# A minibinder against a cupin domain-containing protein

An arginine on a loop of the target, a cupin domain-containing protein from Alphaproteobacteria, gave this site its character, offering both a positive charge and a long side chain to lean against. The starting binder was a helical protein of 93 residues.

Target sequence: MSDMERRSAFALGLAAVAFATPRAAEAQADNQGREIGPGVRQVDLGERESVLPAYKRLRMRDVVIQPGAATPDRAKMNDMLCHMTEGELAVRQNDNHFTVRKGDVWACAKGNTTEGTKNNGGTVAVMRIIDLLPG

Starting binder: QQQQLQEAFPGEGGEEEVEKLEEIAAQYVEKYQELQAAFDADDADKYQEIEEEMDEELIAQFSGLSLEKAFVAYEYVWDSIEEKSDELDRAKQ

Backbone model:
């Protein structure tokens, strides 16, 4: 009985927690996500067919990064639009280093971007990613 | 690199800790090269499968560390995997 795939039973458990918790804690607990590195969790938010001619599918996910946690430098398999919904991140994109904060938008290019991030802040950082997936 | 890790693990055995992390990194060089091969083949499903497997296994390797030390070790190991992979590629040329 694996709960590592499309997790419906845990969603019900999260709903039980949600009626007793603050809105922000509710949102973080709703999908549970999966740990993808120490202090880093990914929450899948959905996938749809794309009306954009260059892409077959769009996928949205949150990457939730605890203070002091990082995502490794990784070459990207697809174009991505990234948006900061909470906190701030230090971004290392190829040879460029910059900081993104709540509200900021940036992008990754398939085959042309290697990117890693680190949460040097004192609060949780949430990076919302839209994957632009070719067929 | 070794100096950075010794600063993060200042107690006894900082050099011993580096050796352990280098051994861990060595275990994943081939898998990382499979990840790169999937990237080169534009095989997104295979890439994701390998990436998730590496993520899961590396998390397990650091499960005995405090969260603070796990962050430092994880970053070090990834850097070392990449460096070791580059060394292998240079040796083949």
């Amino acid at each position: 009985m694996s709960d590592m795939e499309r997790r419906s039973a845990f969603a019900l458990g999260l709903a039980a927690v949600a009626f007793a918790t603050p809105r922000a804690a509710e949102a973080q607990a709703d999908n549970q996500g999966r740990e993808i590195g120490p202090g880093v969790r990914q929450v899948d938010l959905g996938e749809r067919e794309s009306v954009l001619p260059a892409y077959k599918r769009l996928r949205m996910r949150d990457v939730v990064i605890q203070p002091g946690a990082a995502t490794p430098d990784r070459a990207k398999m697809n174009d991505m639009l990234c948006h900061m919904t909470e906190g701030e991140l230090a971004v290392r994109q190829n040879d460029n280093h910059f900081t993104v904060r709540k509200g900021d938008v940036w992008a990754c290019a398939k085959g042309n971007t290697t990117e890693g991030t680190k949460n040097n802040g004192g609060t949780v950082a949430v990076m919302r990613i839209i994957d632009l997936l070719p067929g | 690199q070794q100096q950075q890790l010794q600063e993060a693990f200042p107690g006894e055995g900082g050099e011993e800790e580096v050796e352990k992390l280098e051994e861990i990194a060595a275990q994943y060089v081939e898998k990382y090269q499979e990840l790169q091969a999937a990237f080169d083949a534009d095989d997104a499903d295979k890439y994701q499968e390998i990436e998730e497997e590496m993520d899961e296994e590396l998390i397990a390797q650091f499960s005995g560390l405090s969260l603070e030390k796990a962050f430092v070790a994880y970053e070090y190991v990834w850097d070392s995997i990449e460096e070791k992979s580059d060394e292998l590629d240079r040796a083949k040329q």

All structures and outcomes were computed rather than measured, with each effect judged by comparing predicted interfaces. Every candidate carried mutations in the best binder so far, called the parent.

## The target's Met77 loop and Pro38 edge

The first candidate combined A44Q and F71G. Binder Ala44 had only grazed target Met77, while Phe71 had rested on target Gly68 and Ala69. Modelled in complex, the variant was seemingly a stronger binder, and it became the parent. Gln44 lay against Met77 and hydrogen-bonded to its backbone, whereas Gly71 made little contact. The added bond may have helped, but neither mutation was tested alone.

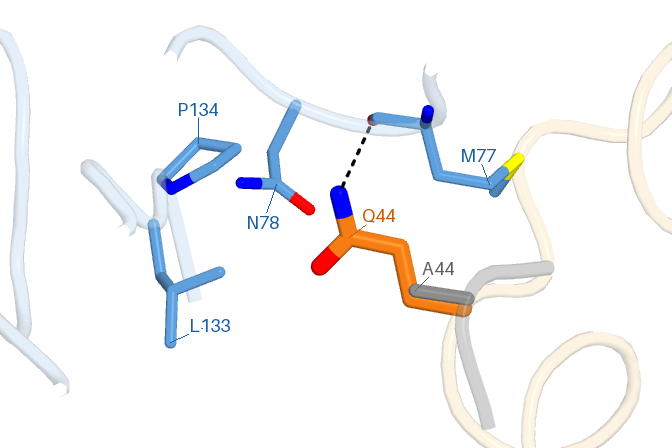
A44Q near target Met77 and Asn78, with the old side chain gray, the new one orange and target residues blue. Only one of the repeated predictions is pictured each time, with dashes for its possible hydrogen bonds; the text counts only contacts that most of the models share.

Y74G removed a binder tyrosine that had hydrogen-bonded to the backbone of target Ile36 and covered Gly37, Pro38 and Pro72. Compared with the parent, the candidate showed a large loss of predicted affinity. It docked differently, with Gly74 just brushing target Pro38 and Gly39. The ring and its hydroxyl had probably anchored helix 4.

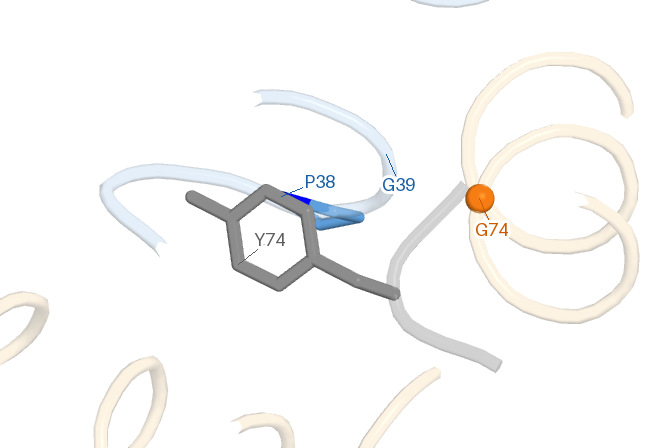
Y74G near target Pro38 and Gly39, with the old binder laid onto the new pose.

D43I replaced a binder loop aspartate that had scarcely reached target Met77. The mutation rendered the binder far less potent in predicted binding. No reliable placement emerged, and the faint original contact did not explain why. The loop may have needed a small polar residue to keep its shape.

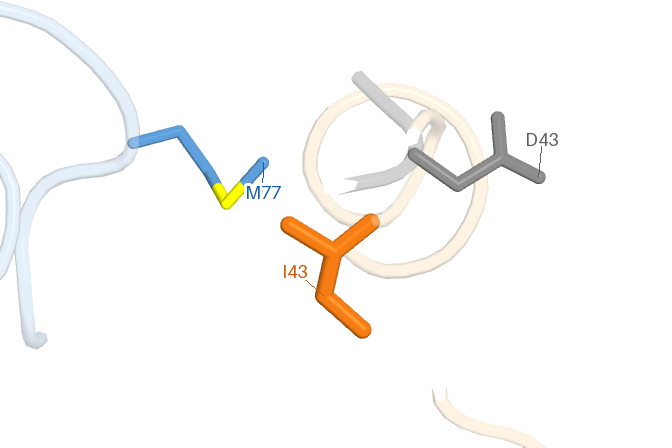
D43I beside target Met77, with the variant laid onto the parent's pose.

I59M altered a helix 3 residue that had sat against target Glu35, Ile36 and Gly37. It left the modelled hold looser than the parent's. Met59 reached target Pro38 in place of Ile36, the binder shifted, and its Glu51 no longer leaned on target Arg74. The longer side chain probably fitted this strand less well.

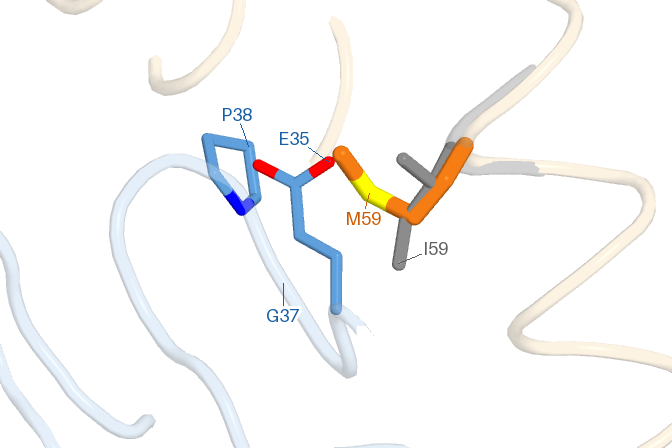
I59M near target Glu35, Gly37 and Pro38, with the old binder laid onto the new pose.

D42M and Y47D came together. Binder Asp42 had formed a salt bridge with target Lys110, and Tyr47 had pressed against target Met77. The modelled variant appeared to be a much weaker binder and could not be placed with confidence. Losing the charge pair, the aromatic cover or both could have been responsible.

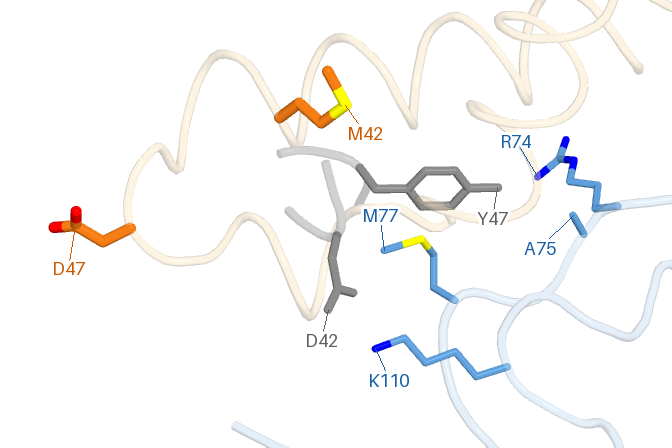
D42M and Y47D near target Arg74, Met77 and Lys110, with the variant laid onto the parent's pose.

A70L enlarged a binder alanine that had nestled against target Pro38. Relative to the parent, computed affinity fell steeply. The complex had no dependable arrangement, perhaps because leucine projected too far for such a close approach.

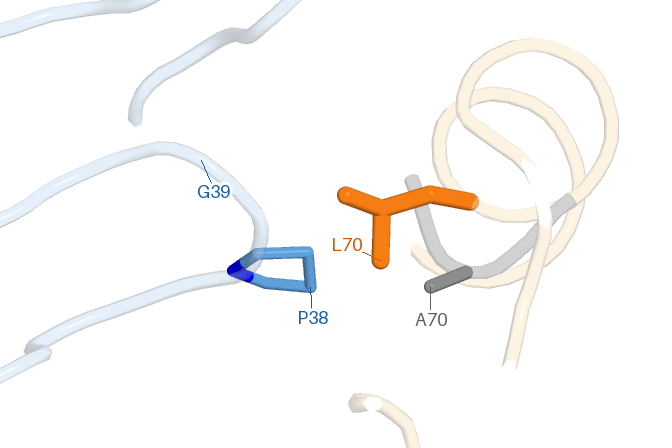
A70L near target Pro38 and Gly39, with the variant laid onto the parent's pose.

I59F put a ring in place of the binder isoleucine lying on target Glu35, Ile36 and Gly37. It made predicted binding far less potent. Like methionine, Phe59 kept Glu35 and Gly37 but traded Ile36 for Pro38, again suggesting limited room along the strand.

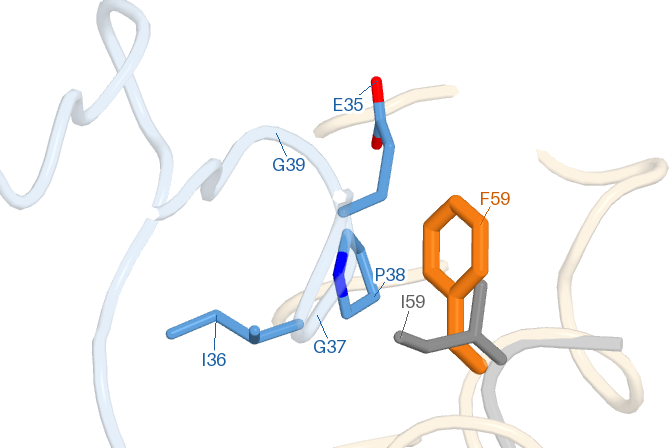
I59F beside the target stretch from Glu35 to Gly39.

## Helix 3 and the target's arginines

D55Q neutralized a binder aspartate that had touched target Ile36 and formed a salt bridge with Arg74. It left the predicted hold tighter, and this candidate became the parent. Gln55 stayed on Ile36 and hydrogen-bonded to target Arg34. Binder Tyr47 gained a hydrogen bond to target Arg74, although binder Glu51 stopped packing against that arginine. Glutamine's extra reach and these rearrangements apparently outweighed the lost charge pair.

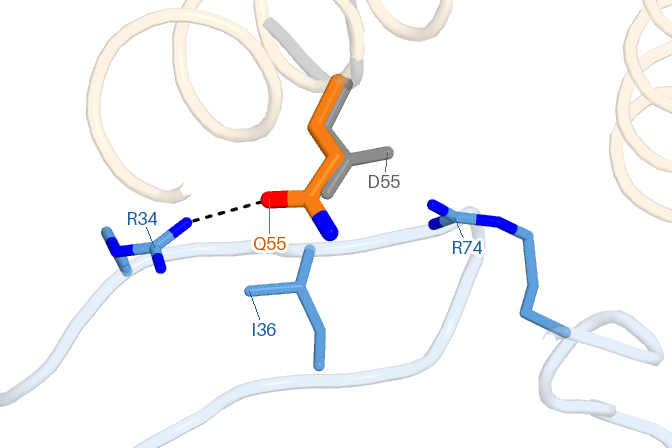
D55Q among target Arg34, Ile36 and Arg74.

I59V was paired with E75Q. Binder Ile59 had spanned target Glu35 to Gly37, and Glu75 had hardly met target Arg92. In the model, the variant seemed no different as a binder, so the parent stayed. Val59 lost target Ile36, while Gln75 settled on target Pro72 and binder Glu51 regained its packing on target Arg74. Small gains and losses may have cancelled.

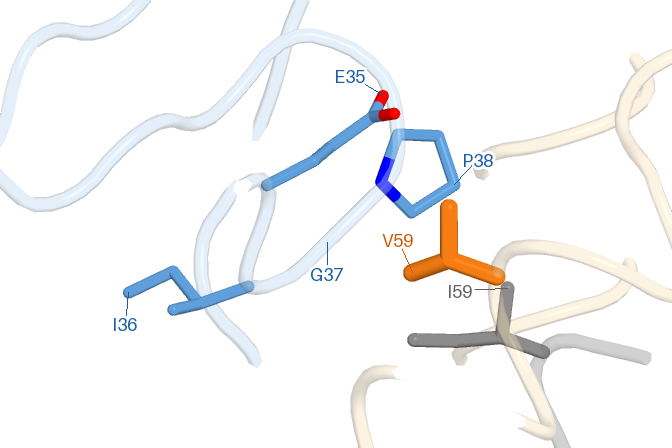
I59V beside target Glu35, Ile36, Gly37 and Pro38.

E52K reversed the charge of a binder glutamate that had lain along target Arg34 in a salt bridge. Against the parent, this candidate showed a loss of predicted affinity. Lys52 still touched the arginine, but attraction had presumably given way to repulsion.

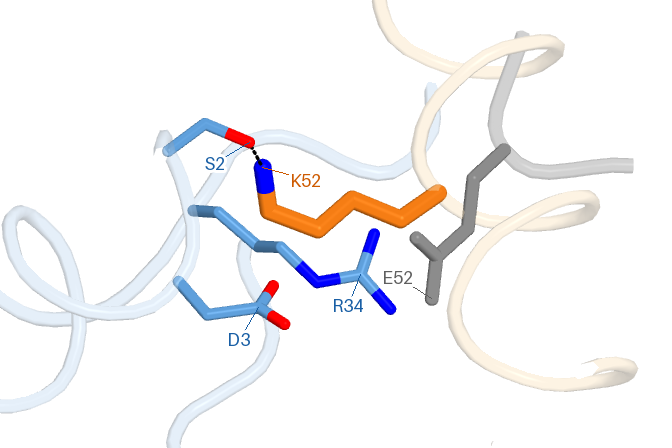
E52K near target Arg34, Ser2 and Asp3.

E51Q took the charge from binder Glu51, the salt-bridge partner of target Arg74. It rendered modelled binding much less potent, and the binder found no convincing position. Since glutamine is nearly the same size as glutamate, the charge was probably what mattered.

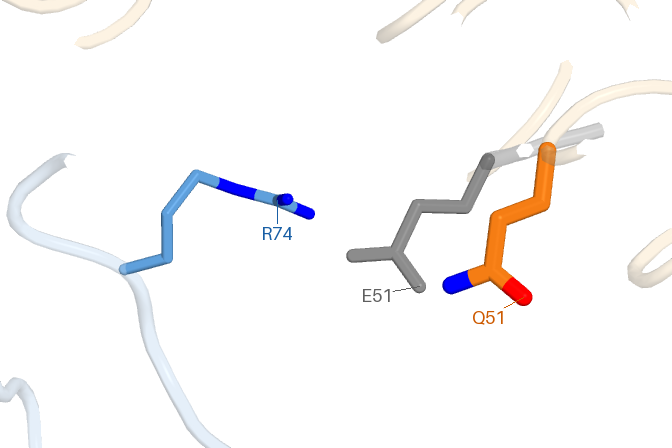
E51Q beside target Arg74, with the variant laid onto the parent's pose.

E52D and Q55M changed two binder partners of target Arg34: salt-bridged Glu52 and hydrogen-bonded Gln55, which had also touched target Ile36. The pair left the computed hold about as it was and was not kept. Asp52 preserved the salt bridge, and Met55 retained only the Ile36 contact. Binder Trp78 gained target Pro72, while binder Gln48 lost a hydrogen bond to target Arg59. Charge seemed to count for more than length at position 52.

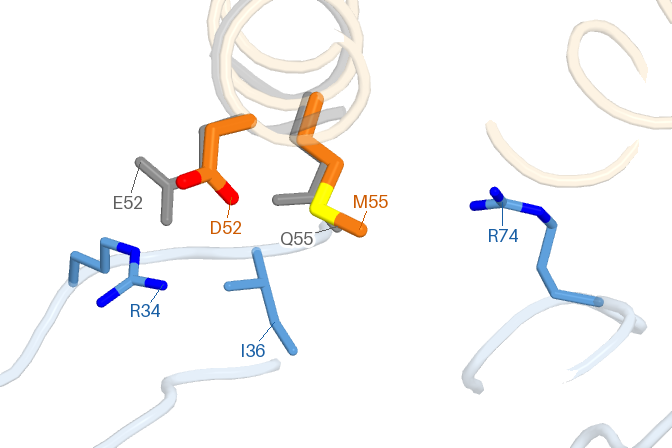
Q55M and E52D among target Arg34, Ile36 and Arg74.

## Helix 4 and the rim of the interface

I59V returned alongside A70P. Binder Ile59 had covered target Glu35 to Gly37, and binder Ala70 had met Pro38. The modelled variant appeared to bind more strongly and became the parent. Val59 kept all three contacts, while Pro70 only skimmed Pro38, where binder Phe62 took over from Leu67. Binder Glu75 and Trp78 gained target Ala70 and Pro72, respectively. The two compact residues may have let the helices settle differently, though neither was tested alone.

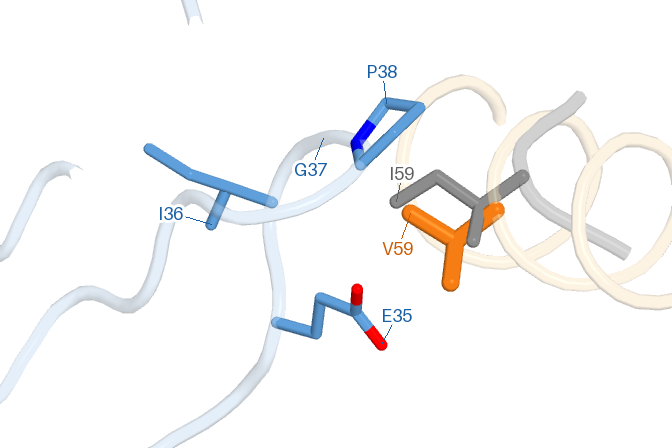
I59V against target Glu35, Ile36, Gly37 and Pro38.

E19A and D79N removed two binder charges, neither in lasting contact with the target. Predicted affinity dropped far below the parent's. Ala19 stayed clear and Asn79 grazed target Lys118, yet the binder shifted, bringing its Tyr28 onto target Pro38 and its Tyr32 onto Pro72 and Arg74. Its polar links to target Lys110, Met77 and Arg59 were lost. Contacts at the mutated positions did not explain the move.

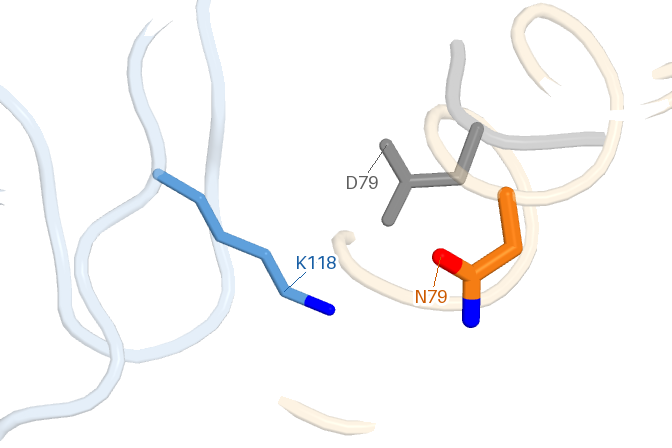
D79N near target Lys118, with the old binder laid onto the new pose.

Q48E was then combined with D79N. Binder Gln48 had hydrogen-bonded to target Arg59, while Asp79 had no regular partner. The pair made predicted binding neither more nor less potent, and the parent remained. Glu48 formed a salt bridge with Arg59, Asn79 made no lasting contact, and binder Gln44 moved its hydrogen bond from target Met77 to Asn78. That D79N was tolerated here cast suspicion on E19A in the previous candidate, without proving it responsible.

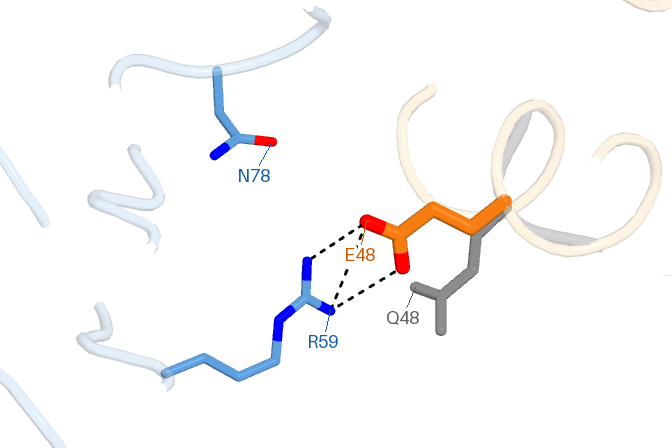
Q48E near target Arg59 and Asn78.

D42Y and G71T replaced binder Asp42, which had paired with target Lys110, and Gly71, which had lightly brushed target Gly68 to Ala70. They left the expected hold far looser, with no trustworthy docking. Both candidates lacking Asp42 fared this way, hinting that its salt bridge mattered, but each carried a second mutation.

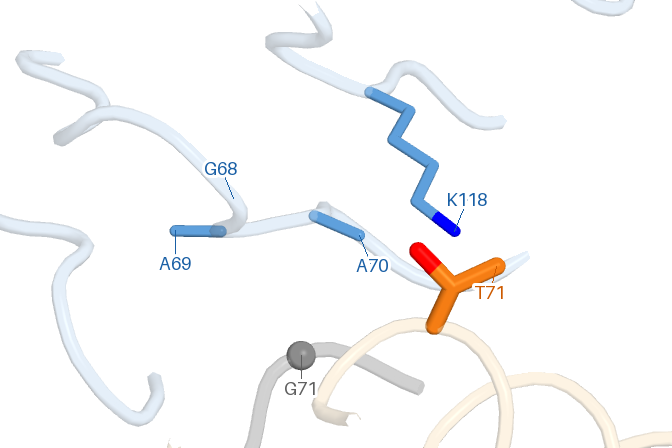
G71T near target Gly68, Ala69 and Ala70, with the variant laid onto the parent's pose.

## The whole interface

The best design carried A44Q, D55Q, I59V, A70P and F71G. It was predicted to bind far better than the starting binder, through a confidently modelled interface.

Final binder: QQQQLQEAFPGEGGEEEVEKLEEIAAQYVEKYQELQAAFDADDQDKYQEIEEEMQEELVAQFSGLSLEKPGVAYEYVWDSIEEKSDELDRAKQ

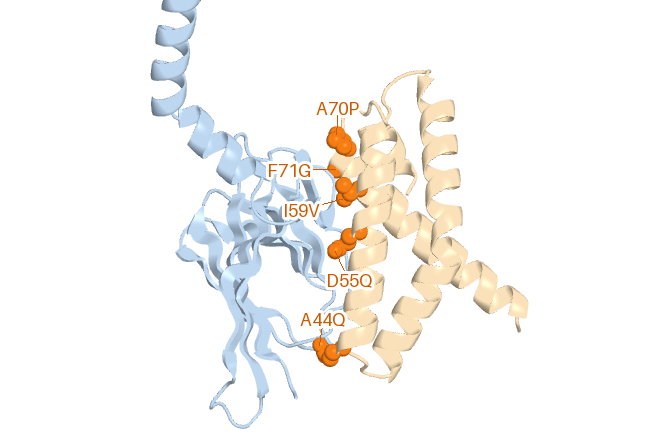
The final complex, with the target pale blue, the binder pale orange and side chains that differ from the start as orange spheres.

The predictions favored acidic binder residues opposite the target's positive charges: Glu51 at Arg74, glutamate or aspartate at position 52 facing Arg34, and probably Asp42 at Lys110. They also favored binder Tyr74, bonded to the backbone of target Ile36 and covering Pro38. Glutamine suited binder position 55 better than aspartate, and binder Phe39, Gln44 and Tyr47 surrounded target Met77, though their separate contributions were not established.

Along target Glu35 to Pro38, the models preferred compact side chains, with binder Val59 and Pro70 the best pairing tried. They disfavored methionine or phenylalanine at binder position 59, leucine at 70, isoleucine at 43 and lysine at 52, as well as neutralizing Glu51 or stripping away the side chain of Tyr74.